# Shaping a minibinder against a thioredoxin

A tryptophan stands out at this binding site, offering its broad indole ring just ahead of a pair of cysteines. It belongs to the target, a thioredoxin family protein from an unclassified Chamaesiphon, which is paired here with a 74-residue minibinder. Every structure and outcome below comes from computation, and none from a laboratory measurement.

Target sequence: MAEFIADETEFNARLAEANILVVYCTAPWCGPCKLVTPSIDRLSAEYGDRAQIFKLDIEVNRPFAKQLGLRNIPVVLYFKAGEKVQTILGVKEYEEYNLALTNLLE

Starting binder: DKYEKEFKKRVKKLKKLFKEKNLILYKAKLIKSEDGDYLIELDIYDKNTKELRSTIFNLSKKHFEEYVEELENQ

Computed backbone of the complex, before any changes:
Amino acid sequence: MAEFIADETEFNARLAEANILVVYCTAPWCGPCKLVTPSIDRLSAEYGDRAQIFKLDIEVNRPFAKQLGLRNIPVVLYFKAGEKVQTILGVKEYEEYNLALTNLLE
Amino acid sequence: DKYEKEFKKRVKKLKKLFKEKNLILYKAKLIKSEDGDYLIELDIYDKNTKELRSTIFNLSKKHFEEYVEELENQ
């Protein structure tokens, strides 16, 4: 199961240390997120030794979420070497999240 | 009460605007936050992109008008 990033400080630390970082932005009030969470947990189980994969609760991180421009969720952010390289907005199938990650691992 | 009445007005306006933008409002909820603020939470299906997503914002006139402006600029 993918762990939660607590706040902006931890996010920045993870961004600086990870070659590949995946951040799934969600909130308790998000009904559609219930469809995505299992896919992200599967991704974490499959690739956790080759990428850092985390959840971010935007409800407890509202100023930071606003700073990142996170208006709508679910959204999955992909970073390579500290640079955001892909954003997947809305509910998608596992295959889309998986393909985005495997493209970065190549 | 006052907040429920305002919520219903805003939902009615949003349904109209969403129709113009090919968005479907699946669900709207009025939520009282721990801070005492009233929030409007929306579950949205975008017919253009085939995406299901959610957003939340303060019920206030200011925040509602900001959201409407963002939609109109899409």

The binder's third strand supplies most of the starting interface. Its Leu52 and Ser54 form backbone hydrogen bonds with target Val91 and Ile73, respectively. Binder Glu41 and Ile56 lie against the tryptophan, target Trp29, while binder Glu51 and Glu70 form salt bridges with target Lys92 and Arg71.

Each mutant is built on the best binder so far, called the current lead. Residues belong to the binder unless identified as the target's.

## 1. Leu52→Phe and Ser54→Leu

Together, Leu52→Phe and Ser54→Leu are expected to weaken the complex greatly. In the current lead, Leu52 rests on target Pro32 and Val91, and Ser54 fits against target Trp29, Cys30 and Pro32. The mutant cannot be placed reliably on the target. Leucine may be too bulky for the serine's space, but the two substitutions cannot be judged separately.

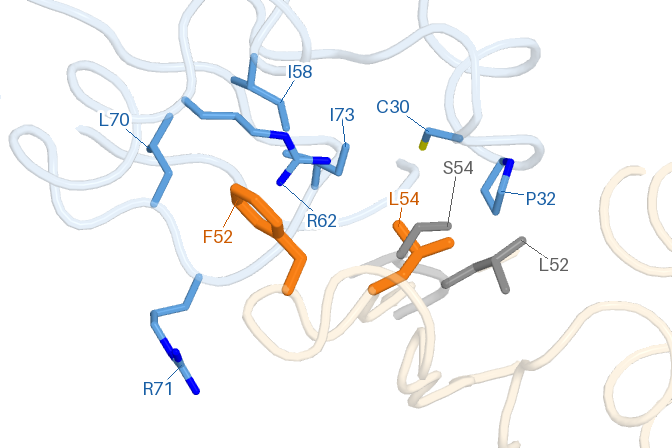
Leu52→Phe and Ser54→Leu near target Cys30, Pro32 and Ile73, with old side chains gray, new ones orange and target residues blue. Each close-up shows one of several predicted models, with close polar atoms joined by dashes; a bond that most other predictions lack is treated as absent in the text.

## 2. Glu70→Tyr

Here Glu70→Tyr is evaluated, and the predicted result is a far looser binder than the current lead. Glu70 reaches from the second helix to pair with target Arg71. Tyrosine has no negative charge to offer that arginine, which may contribute, although the mutant's position is too uncertain to show what the ring does.

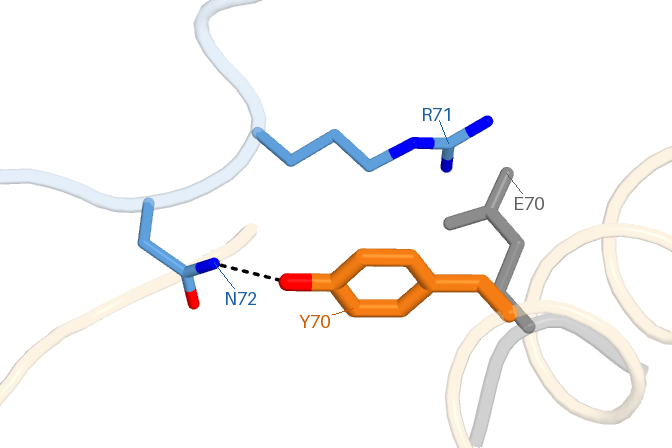
Glu70→Tyr beside target Arg71 and Asn72.

## 3. Leu52→Met

Following Leu52→Met, the binder is predicted to hold the target much less tightly. No dependable binding arrangement emerges. Both side chains are hydrophobic, so the contact with target Pro32 and Val91 may depend on shape, with branched leucine fitting better than flexible methionine.

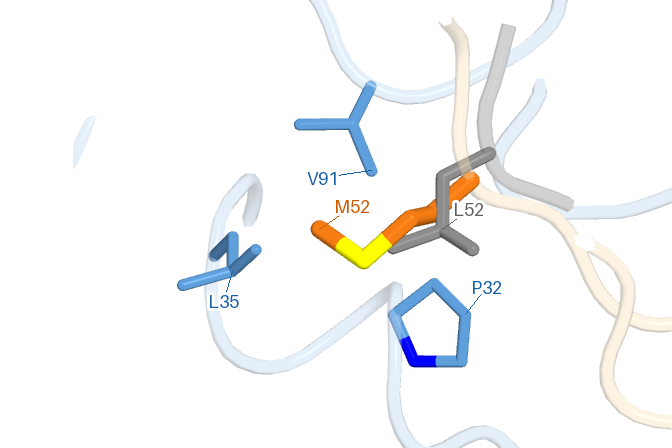
Leu52→Met with target Pro32, Leu35 and Val91.

## 4. Glu51→Ile

Glu51→Ile pushes predicted binding upward. On the third strand, the glutamate lies against target Leu89 and forms a salt bridge with target Lys92. Isoleucine gives up the bridge and contacts target Leu89 and Gly90. That charge pair appears dispensable, and a β-branched residue, which generally favors strands, may suit this position better. This mutant becomes the current lead.

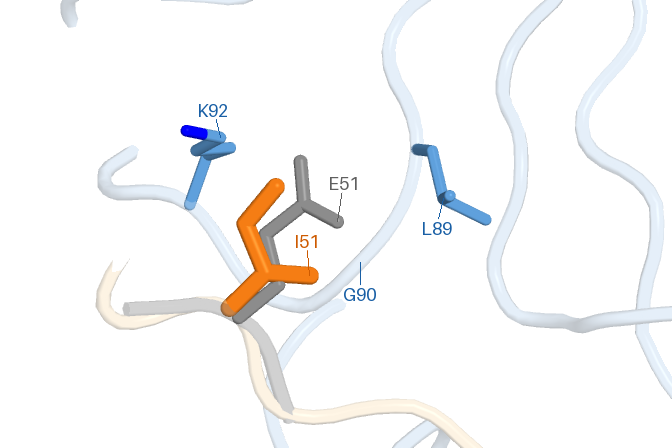
Glu51→Ile with target Leu89, Gly90 and Lys92.

## 5. Ile51→Thr and Ile56→Val

Once Ile51→Thr and Ile56→Val are introduced, modelled binding stays about the same. Thr51 only grazes target Leu89 and Lys92, whereas Val56 keeps the contact with target Trp29 and adds a backbone hydrogen bond to target Arg71.

Elsewhere, Ile31 meets target Trp29, Asp37 pairs with target Arg62, Ser54 leaves target Pro32, and Thr55 switches its hydrogen bond from target Arg71 to target Asn72. Gains and losses may offset each other, and both new residues remain β-branched. Neither substitution is kept.

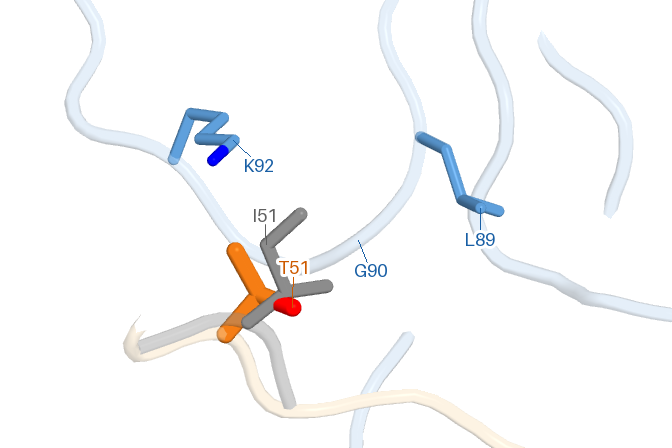
Ile51→Thr with target Leu89, Gly90 and Lys92.

## 6. Leu52→Ser and Tyr67→His

For Leu52→Ser with Tyr67→His, binding is expected to fall sharply. Ser52 still touches target Pro32 and Val91 and keeps its backbone hydrogen bond, though Ile51 loses contact with target Leu89. Position 67, in the second helix, only brushes target Arg71 before and after. Serine's smaller nonpolar surface is a plausible cause, but a contribution from histidine cannot be excluded.

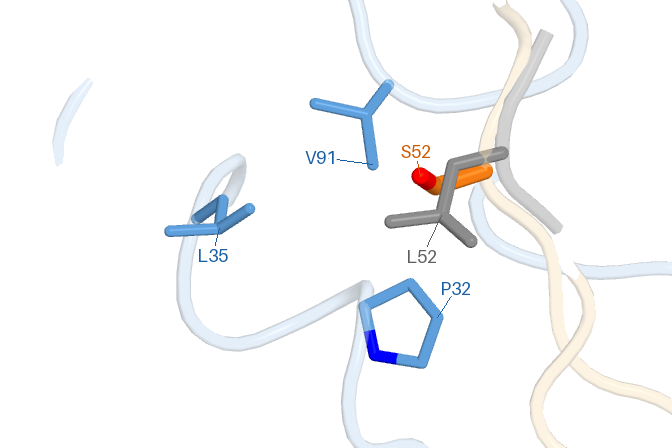
Leu52→Ser with target Pro32, Leu35 and Val91.

## 7. Ile31→Val and Arg53→Ile

The combination of Ile31→Val and Arg53→Ile is expected to weaken the complex severely. Ile31, on the first strand, hardly reaches target Trp29 in the current lead, while Arg53, on the third, lies against target Asn72 and hydrogen-bonds to it. An isoleucine side chain cannot make that bond. This may matter, but there are two changes and no trustworthy mutant complex to inspect.

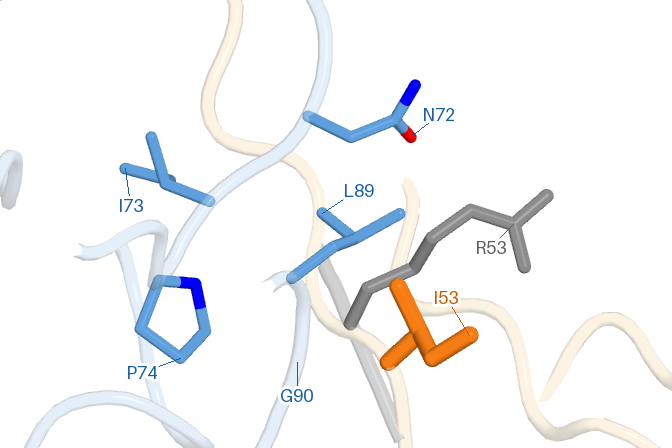
Arg53→Ile overlaid on the earlier design's pose, near target Asn72, Pro74 and Leu89.

## 8. Arg53→Val

Evaluated alone, Arg53→Val gives a much looser binder in the prediction, with no well-defined placement on the target. This time the loss belongs to position 53. Valine suits a strand, so the likelier problem is that it lacks the reach and polar tip with which arginine engages target Asn72.

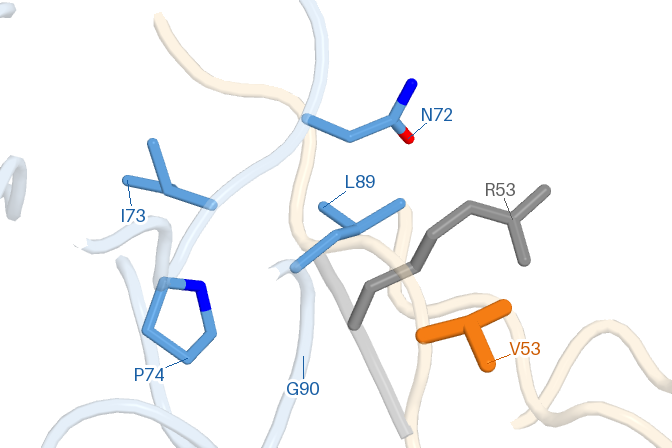
Arg53→Val overlaid on the earlier design's pose, near target Asn72, Pro74 and Leu89.

## 9. Leu52→Met and Arg53→Ile

Following Leu52→Met and Arg53→Ile, the binder is predicted to bind far less tightly. Met52 retains leucine's contacts, Ile53 touches target Asn72 and Leu89, and Ile31 gains contact with target Trp29. The hydrogen bond from position 53 to target Asn72 disappears, however. Extra packing apparently fails to compensate, though methionine is already unfavorable by itself in mutant 3.

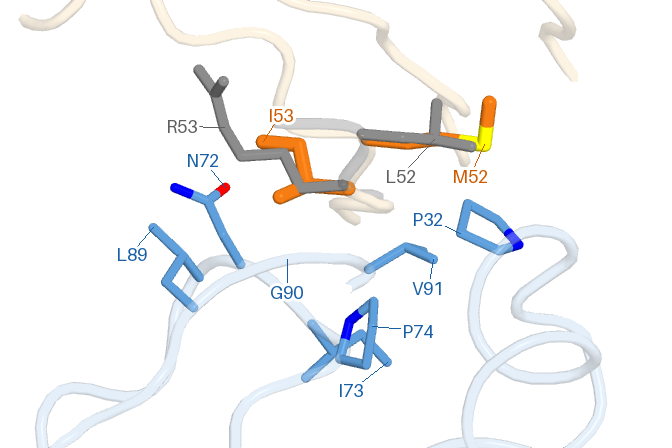
Leu52→Met and Arg53→Ile with target Pro32, Asn72, Leu89 and Val91.

## 10. Arg53→Leu

Arg53→Leu pushes computed binding steeply downward and leaves the binding geometry unresolved. Leucine is longer than valine and branches farther from the backbone, yet its side chain is equally unable to hydrogen-bond with target Asn72. The shared result suggests that position 53 needs more than hydrophobic bulk.

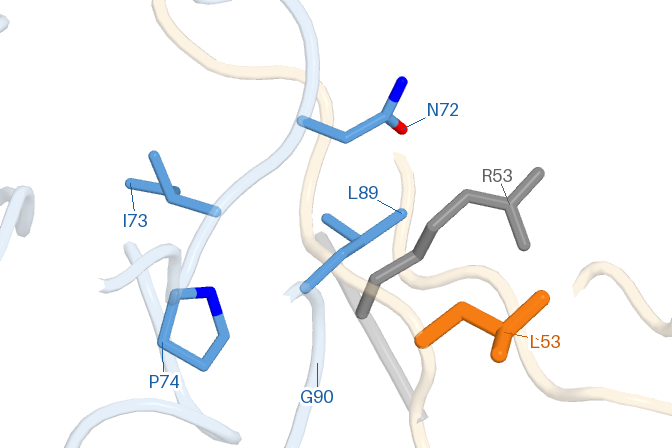
Arg53→Leu overlaid on the earlier design's pose, near target Asn72, Pro74 and Leu89.

## 11. Leu52→Phe and Arg53→Lys

Once Leu52→Phe and Arg53→Lys are introduced, the modelled complex becomes tighter. Phe52 preserves leucine's contacts and also reaches target Leu35, while Lys53 keeps both the packing and the hydrogen bond with target Asn72. Ile31 settles against target Trp29, and Ser33 and Asp37 engage target Arg62. In exchange, Ile51, Ser54 and Thr55 lose contacts with target Leu89, Pro32 and Arg71, respectively.

The ring plausibly covers the hydrophobic patch more fully, although neither substitution is isolated. Its acceptance here also casts suspicion on Leu54 in mutant 1. Both substitutions join Ile51 in the current lead.

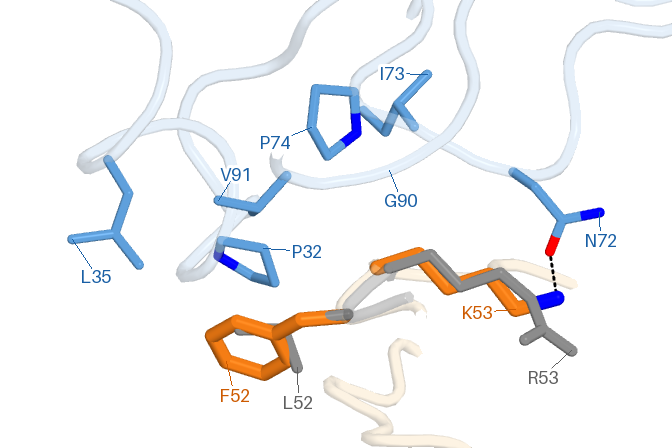
Leu52→Phe and Arg53→Lys with target Pro32, Leu35, Asn72 and Val91.

## 12. Asp37→Asn and Phe52→Ser

For Asp37→Asn with Phe52→Ser, binding is expected to drop a long way. On the second strand, neutral Asn37 loses the salt bridge to target Arg62, and Ser33 and Leu39 lose that partner too. Ser52 holds on to target Val91 but no longer reaches target Pro32 or Leu35, and Lys53 loses its hydrogen bond to target Asn72. Damage at either patch could outweigh the new contacts made by Ile51 and Thr55.

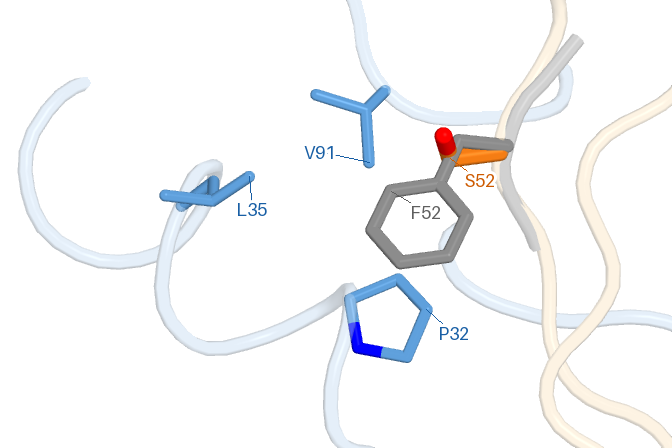
Phe52→Ser with target Pro32, Leu35 and Val91.

## 13. Phe52→Met

Phe52→Met is expected to weaken the complex. Methionine keeps the backbone hydrogen bond and still lies against target Pro32 and Val91, but the contact with target Leu35 is gone. This single substitution supports the inference that a broad, rigid ring fits the patch better than a flexible chain.

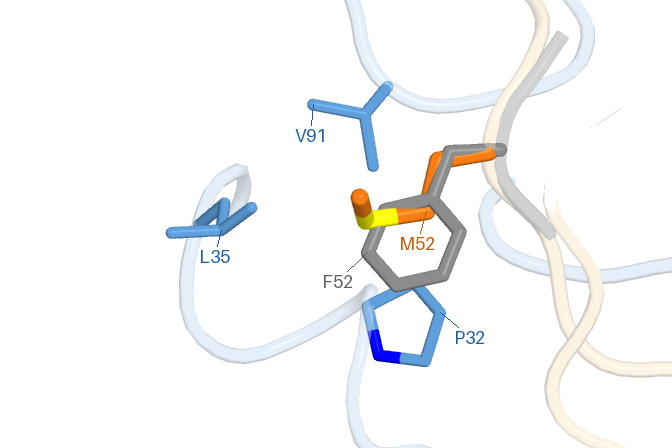
Phe52→Met with target Pro32, Leu35 and Val91.

## 14. Phe57→Tyr

When Phe57→Tyr is evaluated, the prediction is a looser binder than the current lead. Phe57, on the third strand, only skims target Arg71. Tyrosine adds a hydroxyl but finds no lasting partner on the target, while Thr55 regains a hydrogen bond to the backbone of target Arg71. These contacts do not explain the decline.

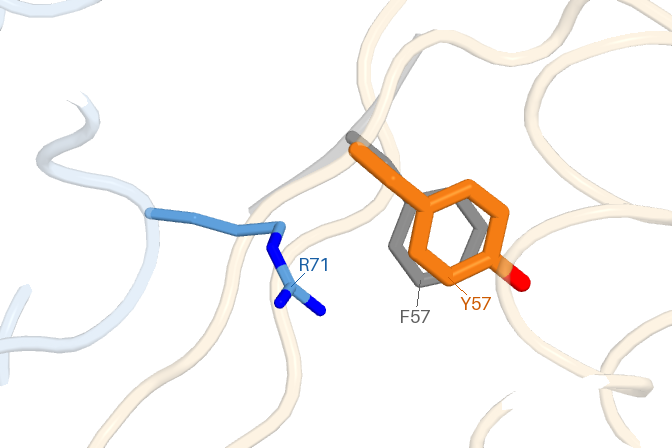
Phe57→Tyr beside target Arg71.

## 15. Ser54→Val and Ile56→Arg

Following Ser54→Val and Ile56→Arg, predicted binding is far weaker, and no reliable complex emerges. In the current lead, both positions touch target Trp29, and their backbones bond to target Ile73 and Arg71, respectively. Valine may crowd the space by target Cys30, while arginine could bring unwelcome positive charge near target Arg71. Either might disturb the backbone pairing.

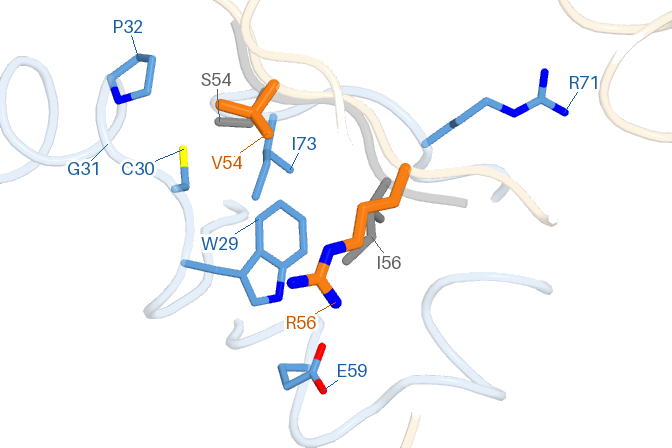
Ser54→Val and Ile56→Arg with target Trp29, Cys30, Arg71 and Ile73.

## 16. Ser33→Tyr and Asp37→Glu

Together, Ser33→Tyr and Asp37→Glu push predicted binding upward. On the first strand, Tyr33 spans target Glu59 and Arg62, where serine meets only the arginine. Glu37, one methylene longer than aspartate, keeps the bridge to target Arg62 and adds another to target Lys66. Lys53 and Ile56 gain packing on target Leu89 and Arg71, while Leu39 and Ser54 lose it on target Arg62 and Trp29.

Greater reach toward this charged target helix probably helps, though the credit belongs to the pair. This mutant becomes the current lead.

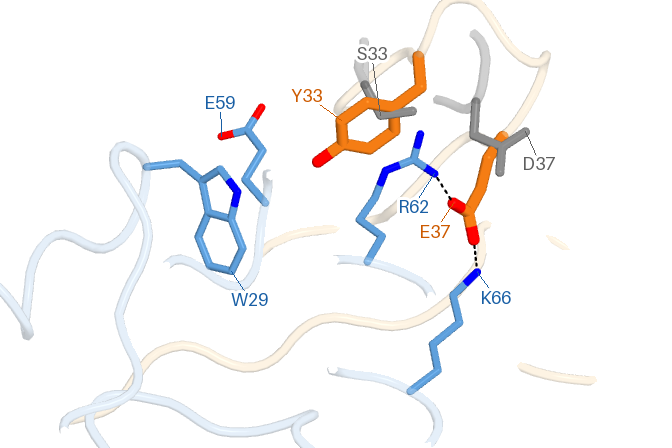
Ser33→Tyr and Asp37→Glu with target Trp29, Glu59, Arg62 and Lys66.

## 17. Ile31→Met and Glu70→Arg

Once Ile31→Met and Glu70→Arg are introduced, the binder is modelled as weaker. Met31 still rests on target Trp29, but Arg70 puts a positive charge beside target Arg71 in place of a salt bridge. Glu37 also loses target Lys66, and Lys53 loses target Leu89, while Ser54 regains target Trp29. Removing the acid at position 70 is a plausible cost, as in mutant 2, though methionine may contribute.

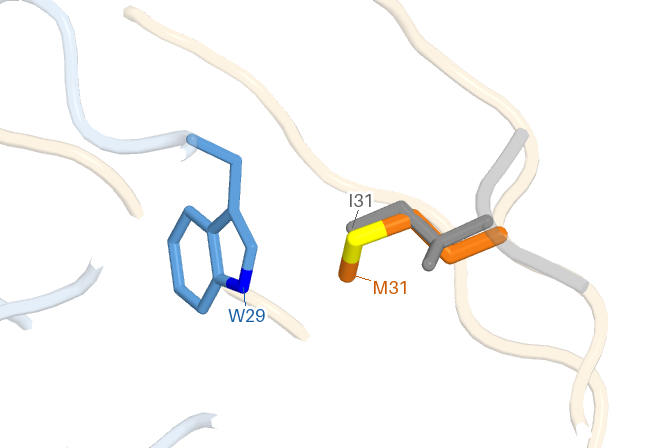
Ile31→Met beside target Trp29.

## 18. Ile31→Asp and Ile56→Leu

For Ile31→Asp with Ile56→Leu, binding is expected to fall heavily. Both isoleucines contact target Trp29 in the current lead, and Ile56 also packs against and hydrogen-bonds to target Arg71. Aspartate swaps a nonpolar contact for a charge, and leucine removes a β-branch from the pairing strand. Both explanations are tentative because the mutant has no convincing placement.

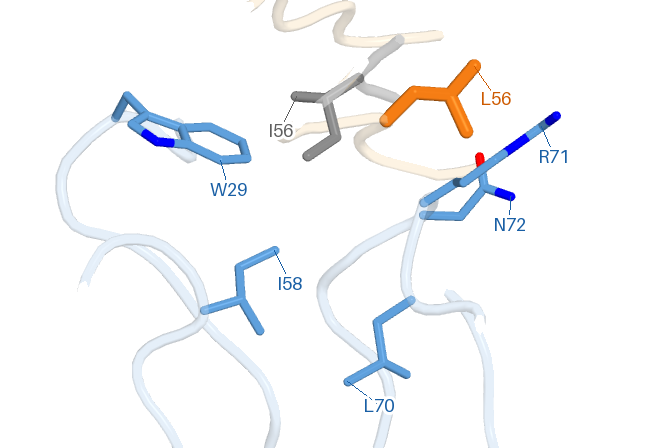
Ile56→Leu overlaid on the earlier design's pose, near target Trp29, Ile58 and Arg71.

## 19. Ile31→Tyr and Glu41→Tyr

Ile31→Tyr and Glu41→Tyr are together expected to weaken the complex greatly. These positions, on the first and second strands, touch target Trp29 both before and after. However, Lys27 loses its hydrogen bond to that tryptophan's backbone, and Lys53 parts from target Leu89. Two large rings may crowd the indole enough to shift the interface.

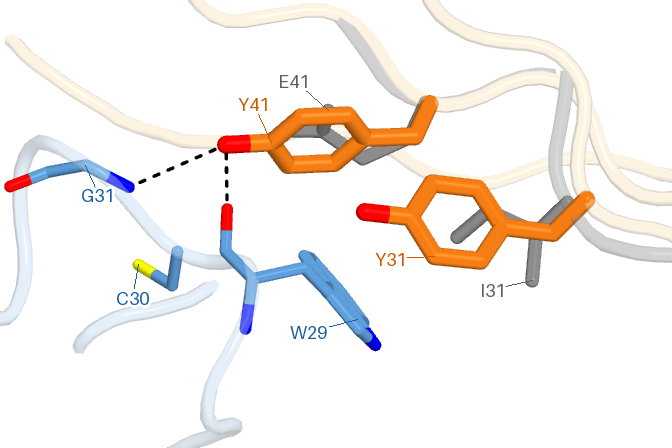
Ile31→Tyr and Glu41→Tyr with target Trp29, Cys30 and Gly31.

## What this target wants from a binder

The best design overall is mutant 16, which carries Ser33→Tyr, Asp37→Glu, Glu51→Ile, Leu52→Phe and Arg53→Lys. Its predicted binding is far better than that of the starting binder, and its interface is modelled with confidence.

Final binder: DKYEKEFKKRVKKLKKLFKEKNLILYKAKLIKYEDGEYLIELDIYDKNTKIFKSTIFNLSKKHFEEYVEELENQ

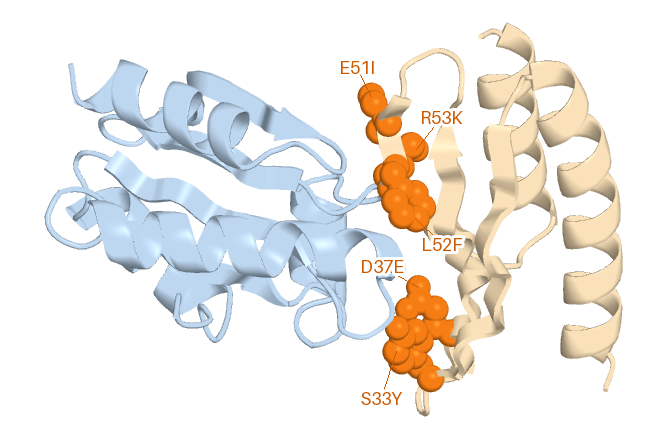
The whole final complex, with the target pale blue, the binder pale orange and side chains that differ from the start as orange spheres.

The predictions favor a strand whose positions 52, 54 and 56 make backbone hydrogen bonds with target Val91, Ile73 and Arg71. They prefer phenylalanine at 52, covering target Pro32, Leu35 and Val91, and a long hydrogen-bond donor, lysine or arginine, at 53 for target Asn72. A small serine appears to suit 54, although it is only ever replaced alongside another substitution. Isoleucine is preferred to glutamate at 51, even though it is not a main contact in the final complex.

Around target Trp29, the favored arrangement has isoleucines at 31 and 56, supported by Lys27 and Glu41. The target's basic residues are best met by acids, with Asp35 and Glu37 facing target Arg62, Glu37 also reaching target Lys66, and Glu70 pairing with target Arg71. Tyr33 adds a broad contact across target Glu59 and Arg62.

The predictions argue against methionine or serine at 52, aliphatic side chains at 53, tyrosine at 57 and loss of the acid at 70. On the less direct evidence of paired substitutions, they also discourage added bulk at 54 and new charges or large rings around target Trp29.